# Mutating a minibinder against a Nocardioides anti-sigma factor antagonist

A serine at the start of a helix, just after an aspartate, is the landmark of this site on an anti-sigma factor antagonist from Nocardioides. A 77-residue minibinder lays two helices across the site.

Target sequence: MELDIARVGSELSPRGSVDLVSRQQLVDAGREVLAEHQSLTLNMKAVDFMDSVGLGALIELAKLASAAGGSLAVIEPSRSVHRLLTVTGLADAWPPAESPAEPPSDGGR

Starting binder: SEEELEEEFLKELIALLEDFEKFAQGILKLLEEAKKNGGDKEKIKEIYKIYREAEKETLKLIKEIVEKYKAKKKKKD

Structure prediction before any mutation:
């Protein structure tokens, strides 16, 4: 199944399957966003299938965004994406904590 | 440090997922060969079964890595 990827600024909206055949297409699109922005948002509403290879693509993009000083956010995950993130526990760790540019003011230091 | 914890976490995930991707590339080659040799339905079905079982194992390992990271992060905070 083919993957279409729409882009608006720092947001990508993939449609279709994110798997072994299509993962590089998603990673390449994300690299283009991160060349212009520090952060990447994936609207995954239209991703009707994703497997562990697709998850690997998300992890790779999260690493790239972190290296750029920003983060990866996954919004509106489809049922398939949401299930995969929930089963792995990544839903709680997503996006990686790369927005803490400001330390907590705890302790008044 | 928190940065060191995150770096190790991502490194473990990437290593695991790179191994699974190499496995998946091998599966793709087996599927191509099976289709080329007359499309043996029984062999193709078995190859998909092997892939799905390996993916289930991979998902469990990912969960373990994520849980380990969360536990270490809470201890430091």
């Amino acid at each position: 199944m083919e993957l279409d990827i729409a882009r608006v600024g720092s947001e990508l909206s993939p449609r279709g399957s994110v798997d072994l055949v299509s993962r590089q297409q998603l990673v390449d699109a994300g690299r283009e966003v991160l060349a212009e922005h520090q952060s990447l948002t994936l609207n995954m509403k239209a991703v009707d299938f994703m497997d562990s290879v697709g998850l690997g693509a998300l992890i790779e993009l999260a690493k790239l965004a972190s290296a750029a000083g920003g983060s990866l956010a996954v919004i509106e995950p489809s049922r398939s994406v949401h299930r995969l993130l929930t089963v792995t526990g990544l839903a709680d760790a997503w996006p990686p904590a790369e927005s803490p540019a400001e330390p907590p003011s705890d302790g008044g230091r | 440090s928190e940065e060191e914890l995150e770096e190790e976490f991502l490194k473990e995930l990437i290593a695991l997922l790179e191994d699974f991707e190499k496995f998946a590339q091998g599966i793709l080659k087996l599927l191509e060969e099976a289709k080329k040799n007359g499309g043996d339905k029984e062999k193709i079905k078995e190859i998909y079964k092997i892939y799905r079982e390996a993916e289930k194992e991979t998902l469990k390992l990912i969960k373990e890595i994520v849980e380990k990271y969360k536990a270490k992060k809470k201890k430091k905070d």

All structures and binding effects here are computed rather than measured, and may be mistaken. Each trial mutates the parent sequence, meaning the best design so far, and is compared with it.

## Trial 1: E55->Q

The predicted effect of E55->Q is neutral for binding. On binder helix 2, E55 hydrogen-bonds to the side chain and backbone of target S52, but sits near the like charge of target D51. Glutamine touches both residues without those bonds, so relief from repulsion may offset the lost bonding. The parent sequence keeps E55.

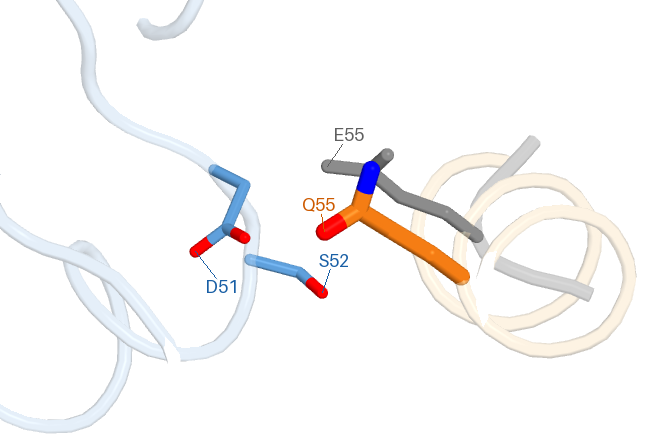
E55->Q beside target D51 and S52, with the old side chain gray, the new one orange and target residues blue. Each close-up shows one of several predicted models, with close polar atoms joined by dashes; the description keeps to bonds found in a majority of the models.

## Trial 2: F20->W and E55->P

If F20->W and E55->P are tested together, they should come out behind the parent sequence. F20, on binder helix 1, rests against target S52 and V53, but the variant cannot be placed reliably. Proline may disrupt helix 2 and tryptophan may crowd the site. Neither is kept.

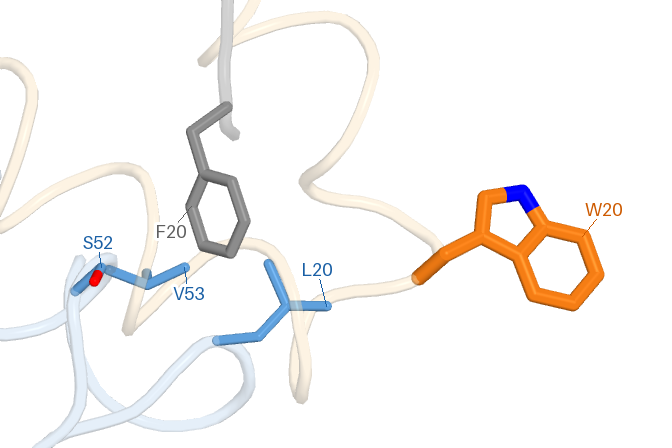
F20->W near target L20, S52 and V53, with the variant overlaid on the parent's pose.

## Trial 3: E55->R

Here's what E55->R does to this binder: it lowers predicted affinity. A positive charge near target D51 looks attractive, yet no dependable binding arrangement emerges. Arginine may be too long to replace glutamate's hydrogen bonds to target S52, and E55 stays.

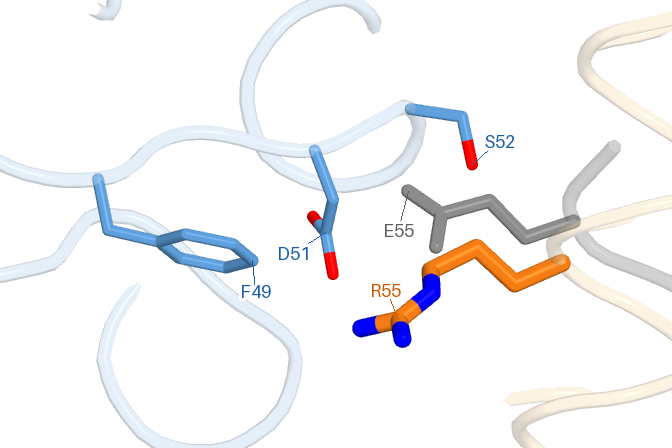
E55->R with target F49, D51 and S52.

## Trial 4: L17->F, E21->A, T58->D and V66->L

When L17->F, E21->A, T58->D and V66->L are modeled, the complex is destabilized. In the parent sequence, L17 meets target G56 and I59, E21 pairs with target R23, V66 meets target G89 and L90, and T58 has no consistent partner. Alanine cannot keep the salt bridge, but the variant's placement is uncertain and the cause cannot be isolated. All four are dropped.

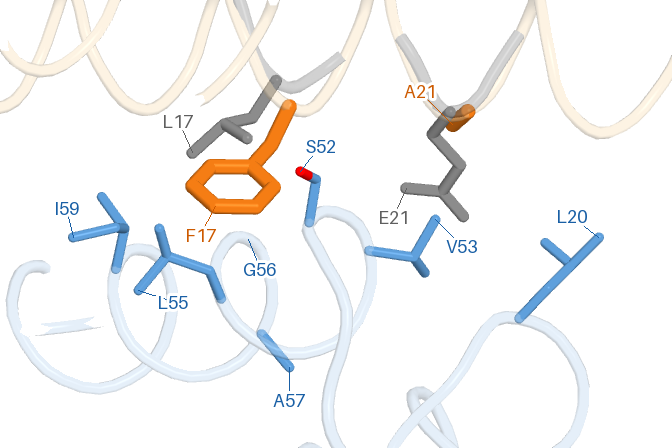
L17->F and E21->A overlaid on the parent's pose, near target residues including L20, S52, G56 and I59.

## Trial 5: I14->L and I62->Y

The predicted effect of I14->L with I62->Y is unfavorable. Binder I14 originally lies against target I59 and K63, and binder I62 against target T88. Tyrosine may be too bulky there, though without a trustworthy pose either mutation could be responsible. The parent sequence stands.

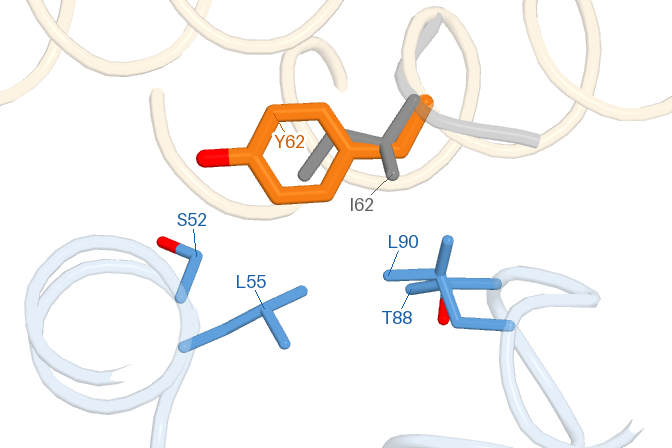
I62->Y among target S52, L55, T88 and L90.

## Trial 6: L13->F, I62->V and V66->S

If tested, L13->F, I62->V and V66->S are expected to trail the parent sequence. Binder L13 touches target I59, while binder I62 and V66 cover target T88 to L90. The new contacts are unresolved. Enlarging one side chain while shrinking two plausibly spoils a hydrophobic fit, and none is retained.

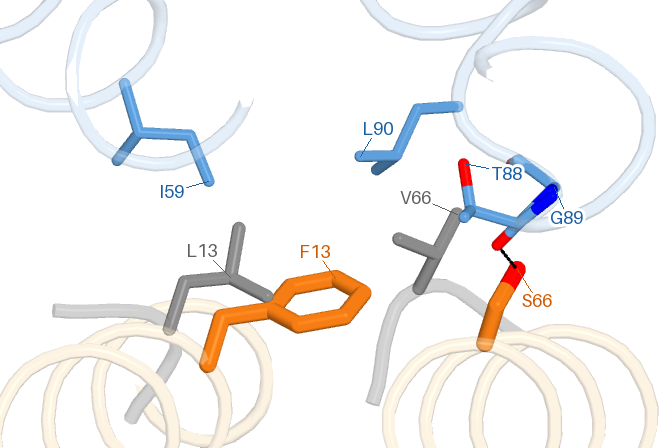
V66->S and L13->F with target I59, T88, G89 and L90.

## Trial 7: L28->F

L28->F raises this binder's predicted affinity. Both side chains reach from helix 1 to L20, in a target loop. The partner is unchanged, so the broader aromatic ring may simply cover it better. F28 joins the parent sequence.

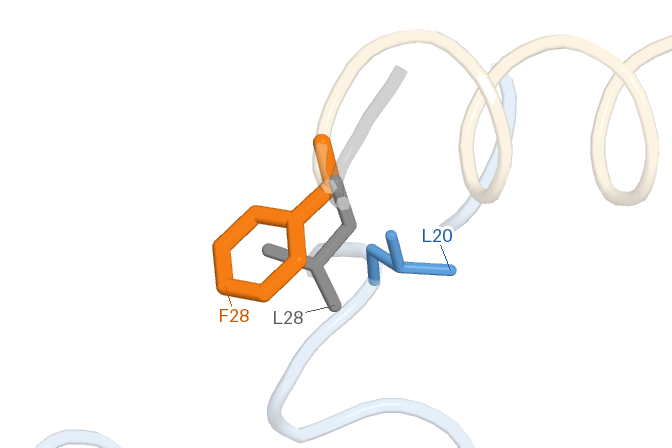
L28->F beside target L20.

## Trial 8: E6->W

When E6->W is modeled, the complex is stabilized. Glutamate, early in binder helix 1, has no lasting target contact, whereas tryptophan lies against target P95. Binder F9 also gains target L90, and binder Y69 gains target A93. Aromatic rings pair well with proline, which may help seat this end of the binder. W6 is carried forward.

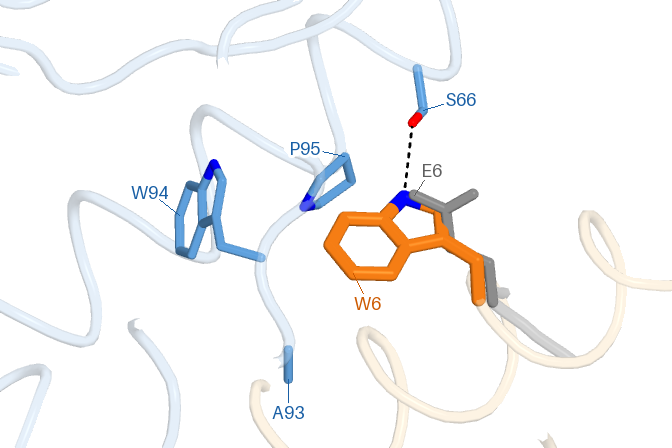
E6->W with target S66, A93, W94 and P95.

## Trial 9: L17->H

The computed effect of L17->H is unfavorable for binding. Leucine, midway along helix 1, nestles against target S52, G56 and I59. Histidine keeps G56 and hydrogen-bonds to the S52 backbone, but loses I59. The polar bond apparently fails to repay the lost hydrophobic packing, and L17 stays.

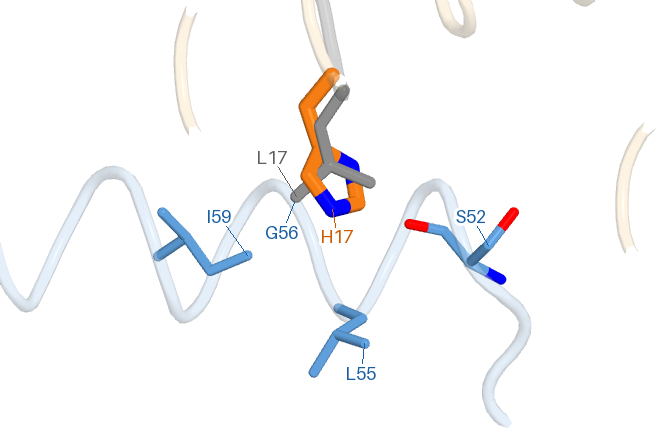
L17->H against target S52, L55, G56 and I59.

## Trial 10: V66->L

If V66->L is tested, it should come out far behind the parent sequence. Leucine keeps valine's contacts with target G89 and L90 and adds A93. However, binder Y69 loses target A93, and binder K70 no longer lies against target D92. The longer side chain may wedge helix 2 away from this loop. Valine is retained.

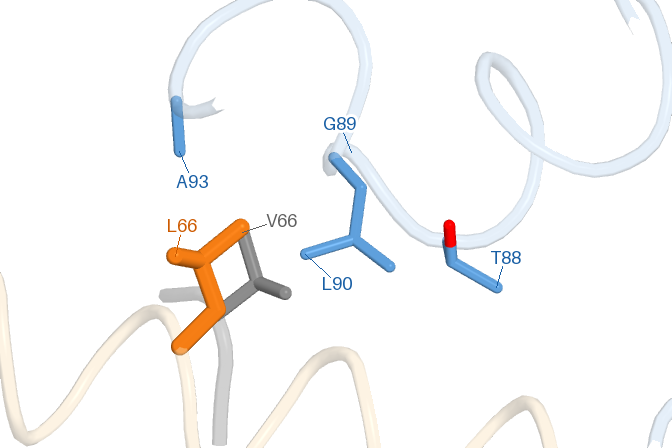
V66->L beside target T88, G89, L90 and A93.

## Trial 11: F9->L, E21->D, E55->K and K63->R

Together, F9->L, E21->D, E55->K and K63->R sharply lower predicted affinity. Binder L9 only grazes target L90, where phenylalanine fit closely, and binder K55 gives up the bonds to target S52 while hardly reaching D51. Binder D21 keeps the salt bridge to target R23 but not the packing, and binder R63 adds a bond to the target V87 backbone. The losses at 9 and 55 are plausible causes, though unproven. The set is discarded.

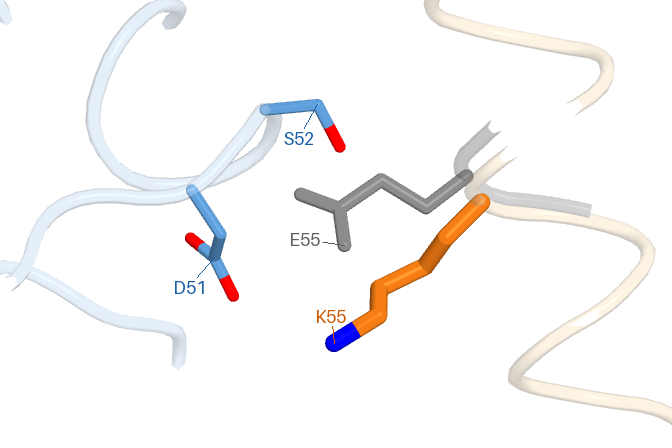
E55->K near target D51 and S52.

## Trial 12: I14->A and K73->R

When I14->A and K73->R are modeled, the complex is stabilized. On helix 1, alanine keeps target K63 but loses target I59. On helix 2, arginine hydrogen-bonds to the backbone of target D92 and A93, where lysine had no regular contact. The gain could reflect that anchoring, an easier fit around alanine, or both. Both mutations are kept.

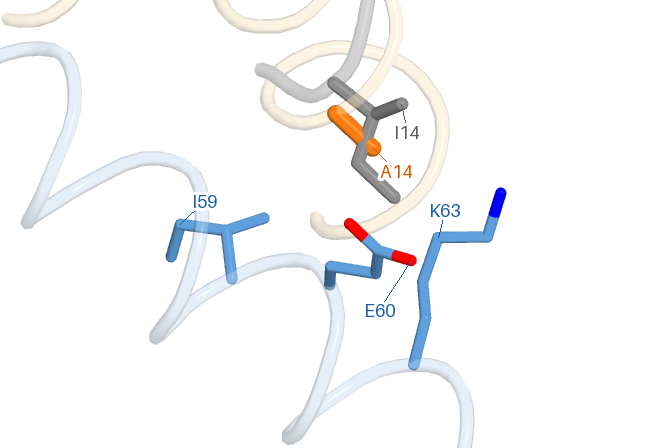
I14->A facing target I59, E60 and K63.

## Trial 13: K63->R

The predicted effect of K63->R on binding is neutral. The binder's lysine merely brushes target V87 and T88, while arginine bonds to the V87 backbone and rests on T88 and G89. These added contacts do not explain the level result. The parent sequence is unchanged.

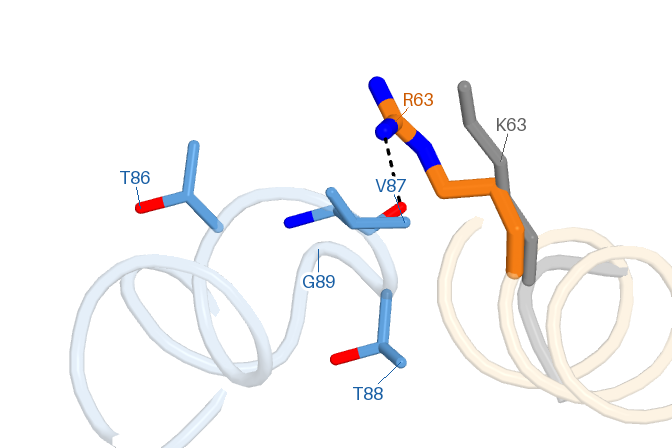
Binder K63->R with target T86, V87, T88 and G89.

## Trial 14: E2->M, K11->D, E21->L and K70->L

If E2->M, K11->D, E21->L and K70->L are tested, they should come out ahead of the parent sequence. Binder position 2 remains unengaged, while D11 replaces a like charge near target K63 with a salt bridge. Binder L21 and L70 give up salt bridges to target R23 and D92 but still lie against them. Better charge matching and nonpolar packing may both contribute, and all four go forward.

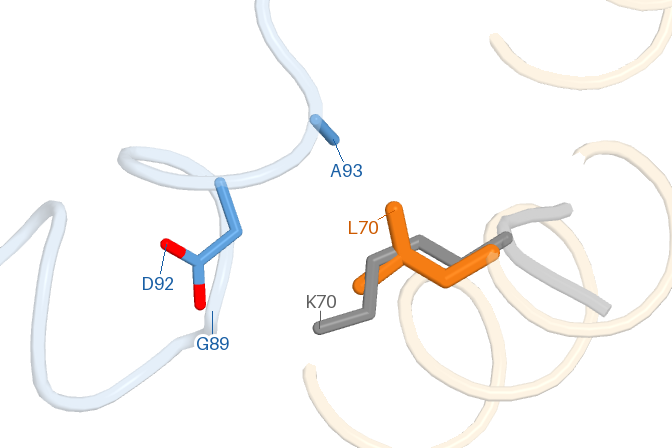
K70->L beside target G89, D92 and A93.

## Trial 15: F20->M, F28->Q and K63->R

Here's what F20->M, F28->Q and K63->R do: they raise predicted affinity. Binder M20 touches target S52 and V53 more lightly than phenylalanine, Q28 still meets target L20, and R63 bonds to the target V87 backbone. Elsewhere, binder L59 regains target L84, W6 leaves target P95, and E55 is no longer close to target D51. Since K63->R alone is neutral in an earlier parent, a combined shift in seating may explain the gain. All three are adopted.

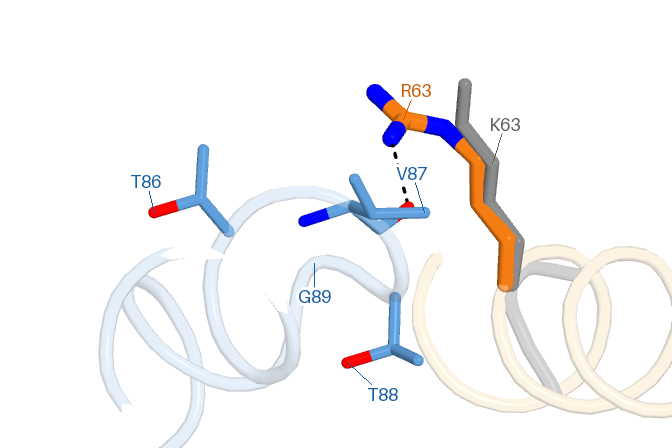
Binder K63->R alongside target T86 through G89.

## Trial 16: K74->A

When K74->A is modeled, the complex is essentially unaffected. Neither side chain, near the end of helix 2, holds the target. Binder R63 gains a bond to the target T86 backbone without evident benefit, and K74 stays.

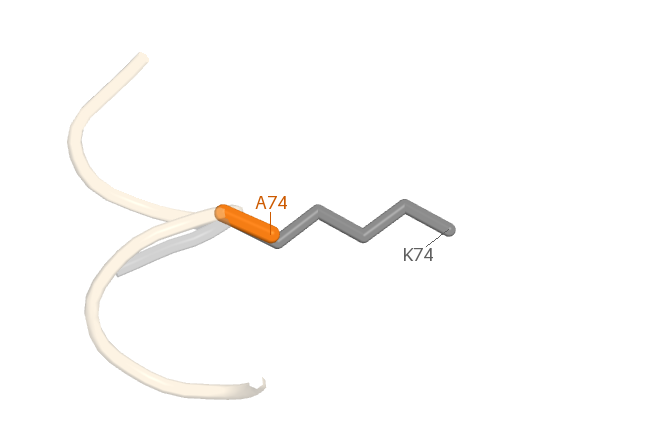
K74->A, with no target residue near enough to draw.

## The resulting design

The best design comes from trial 15. It has a confidently modeled interface and is predicted to bind far better than the start.

Final binder: SMEELWEEFLDELAALLEDMLKFAQGIQKLLEEAKKNGGDKEKIKEIYKIYREAEKETLKLIREIVEKYLAKRKKKD

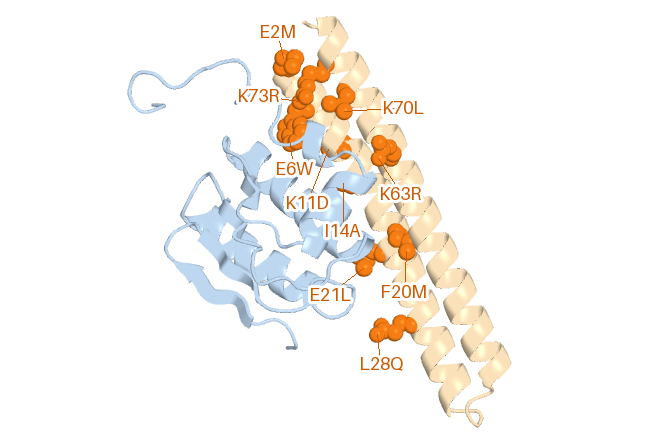
The final complex, with the target pale blue, the binder pale orange and side chains that differ from the start as orange spheres.

## What this target wants

The predictions favor a closely fitted nonpolar center: binder L10, L13 and L17 around target I59, and binder L59, I62 and V66 along target L84 to L90. Size appears critical at 66, where even leucine is very costly, and leucine outperforms polar histidine at 17.

At target S52, they favor a hydrogen-bonding glutamate at binder position 55, with glutamine about equal. Arginine there fares worse despite nearby target D51, as do combinations containing lysine or proline.

At the edges, they favor tryptophan at binder position 6, against the target's W94 to P96 loop. Phenylalanine beats leucine at 28, although the best design carries glutamine. Binder A14, M20, L21 and L70, the salt-bridging D11, and the backbone-bonding R63 and R73 are favored only as parts of combinations. Above all, the predictions favor extending the edges without crowding the center, since an added contact does not by itself make a better design.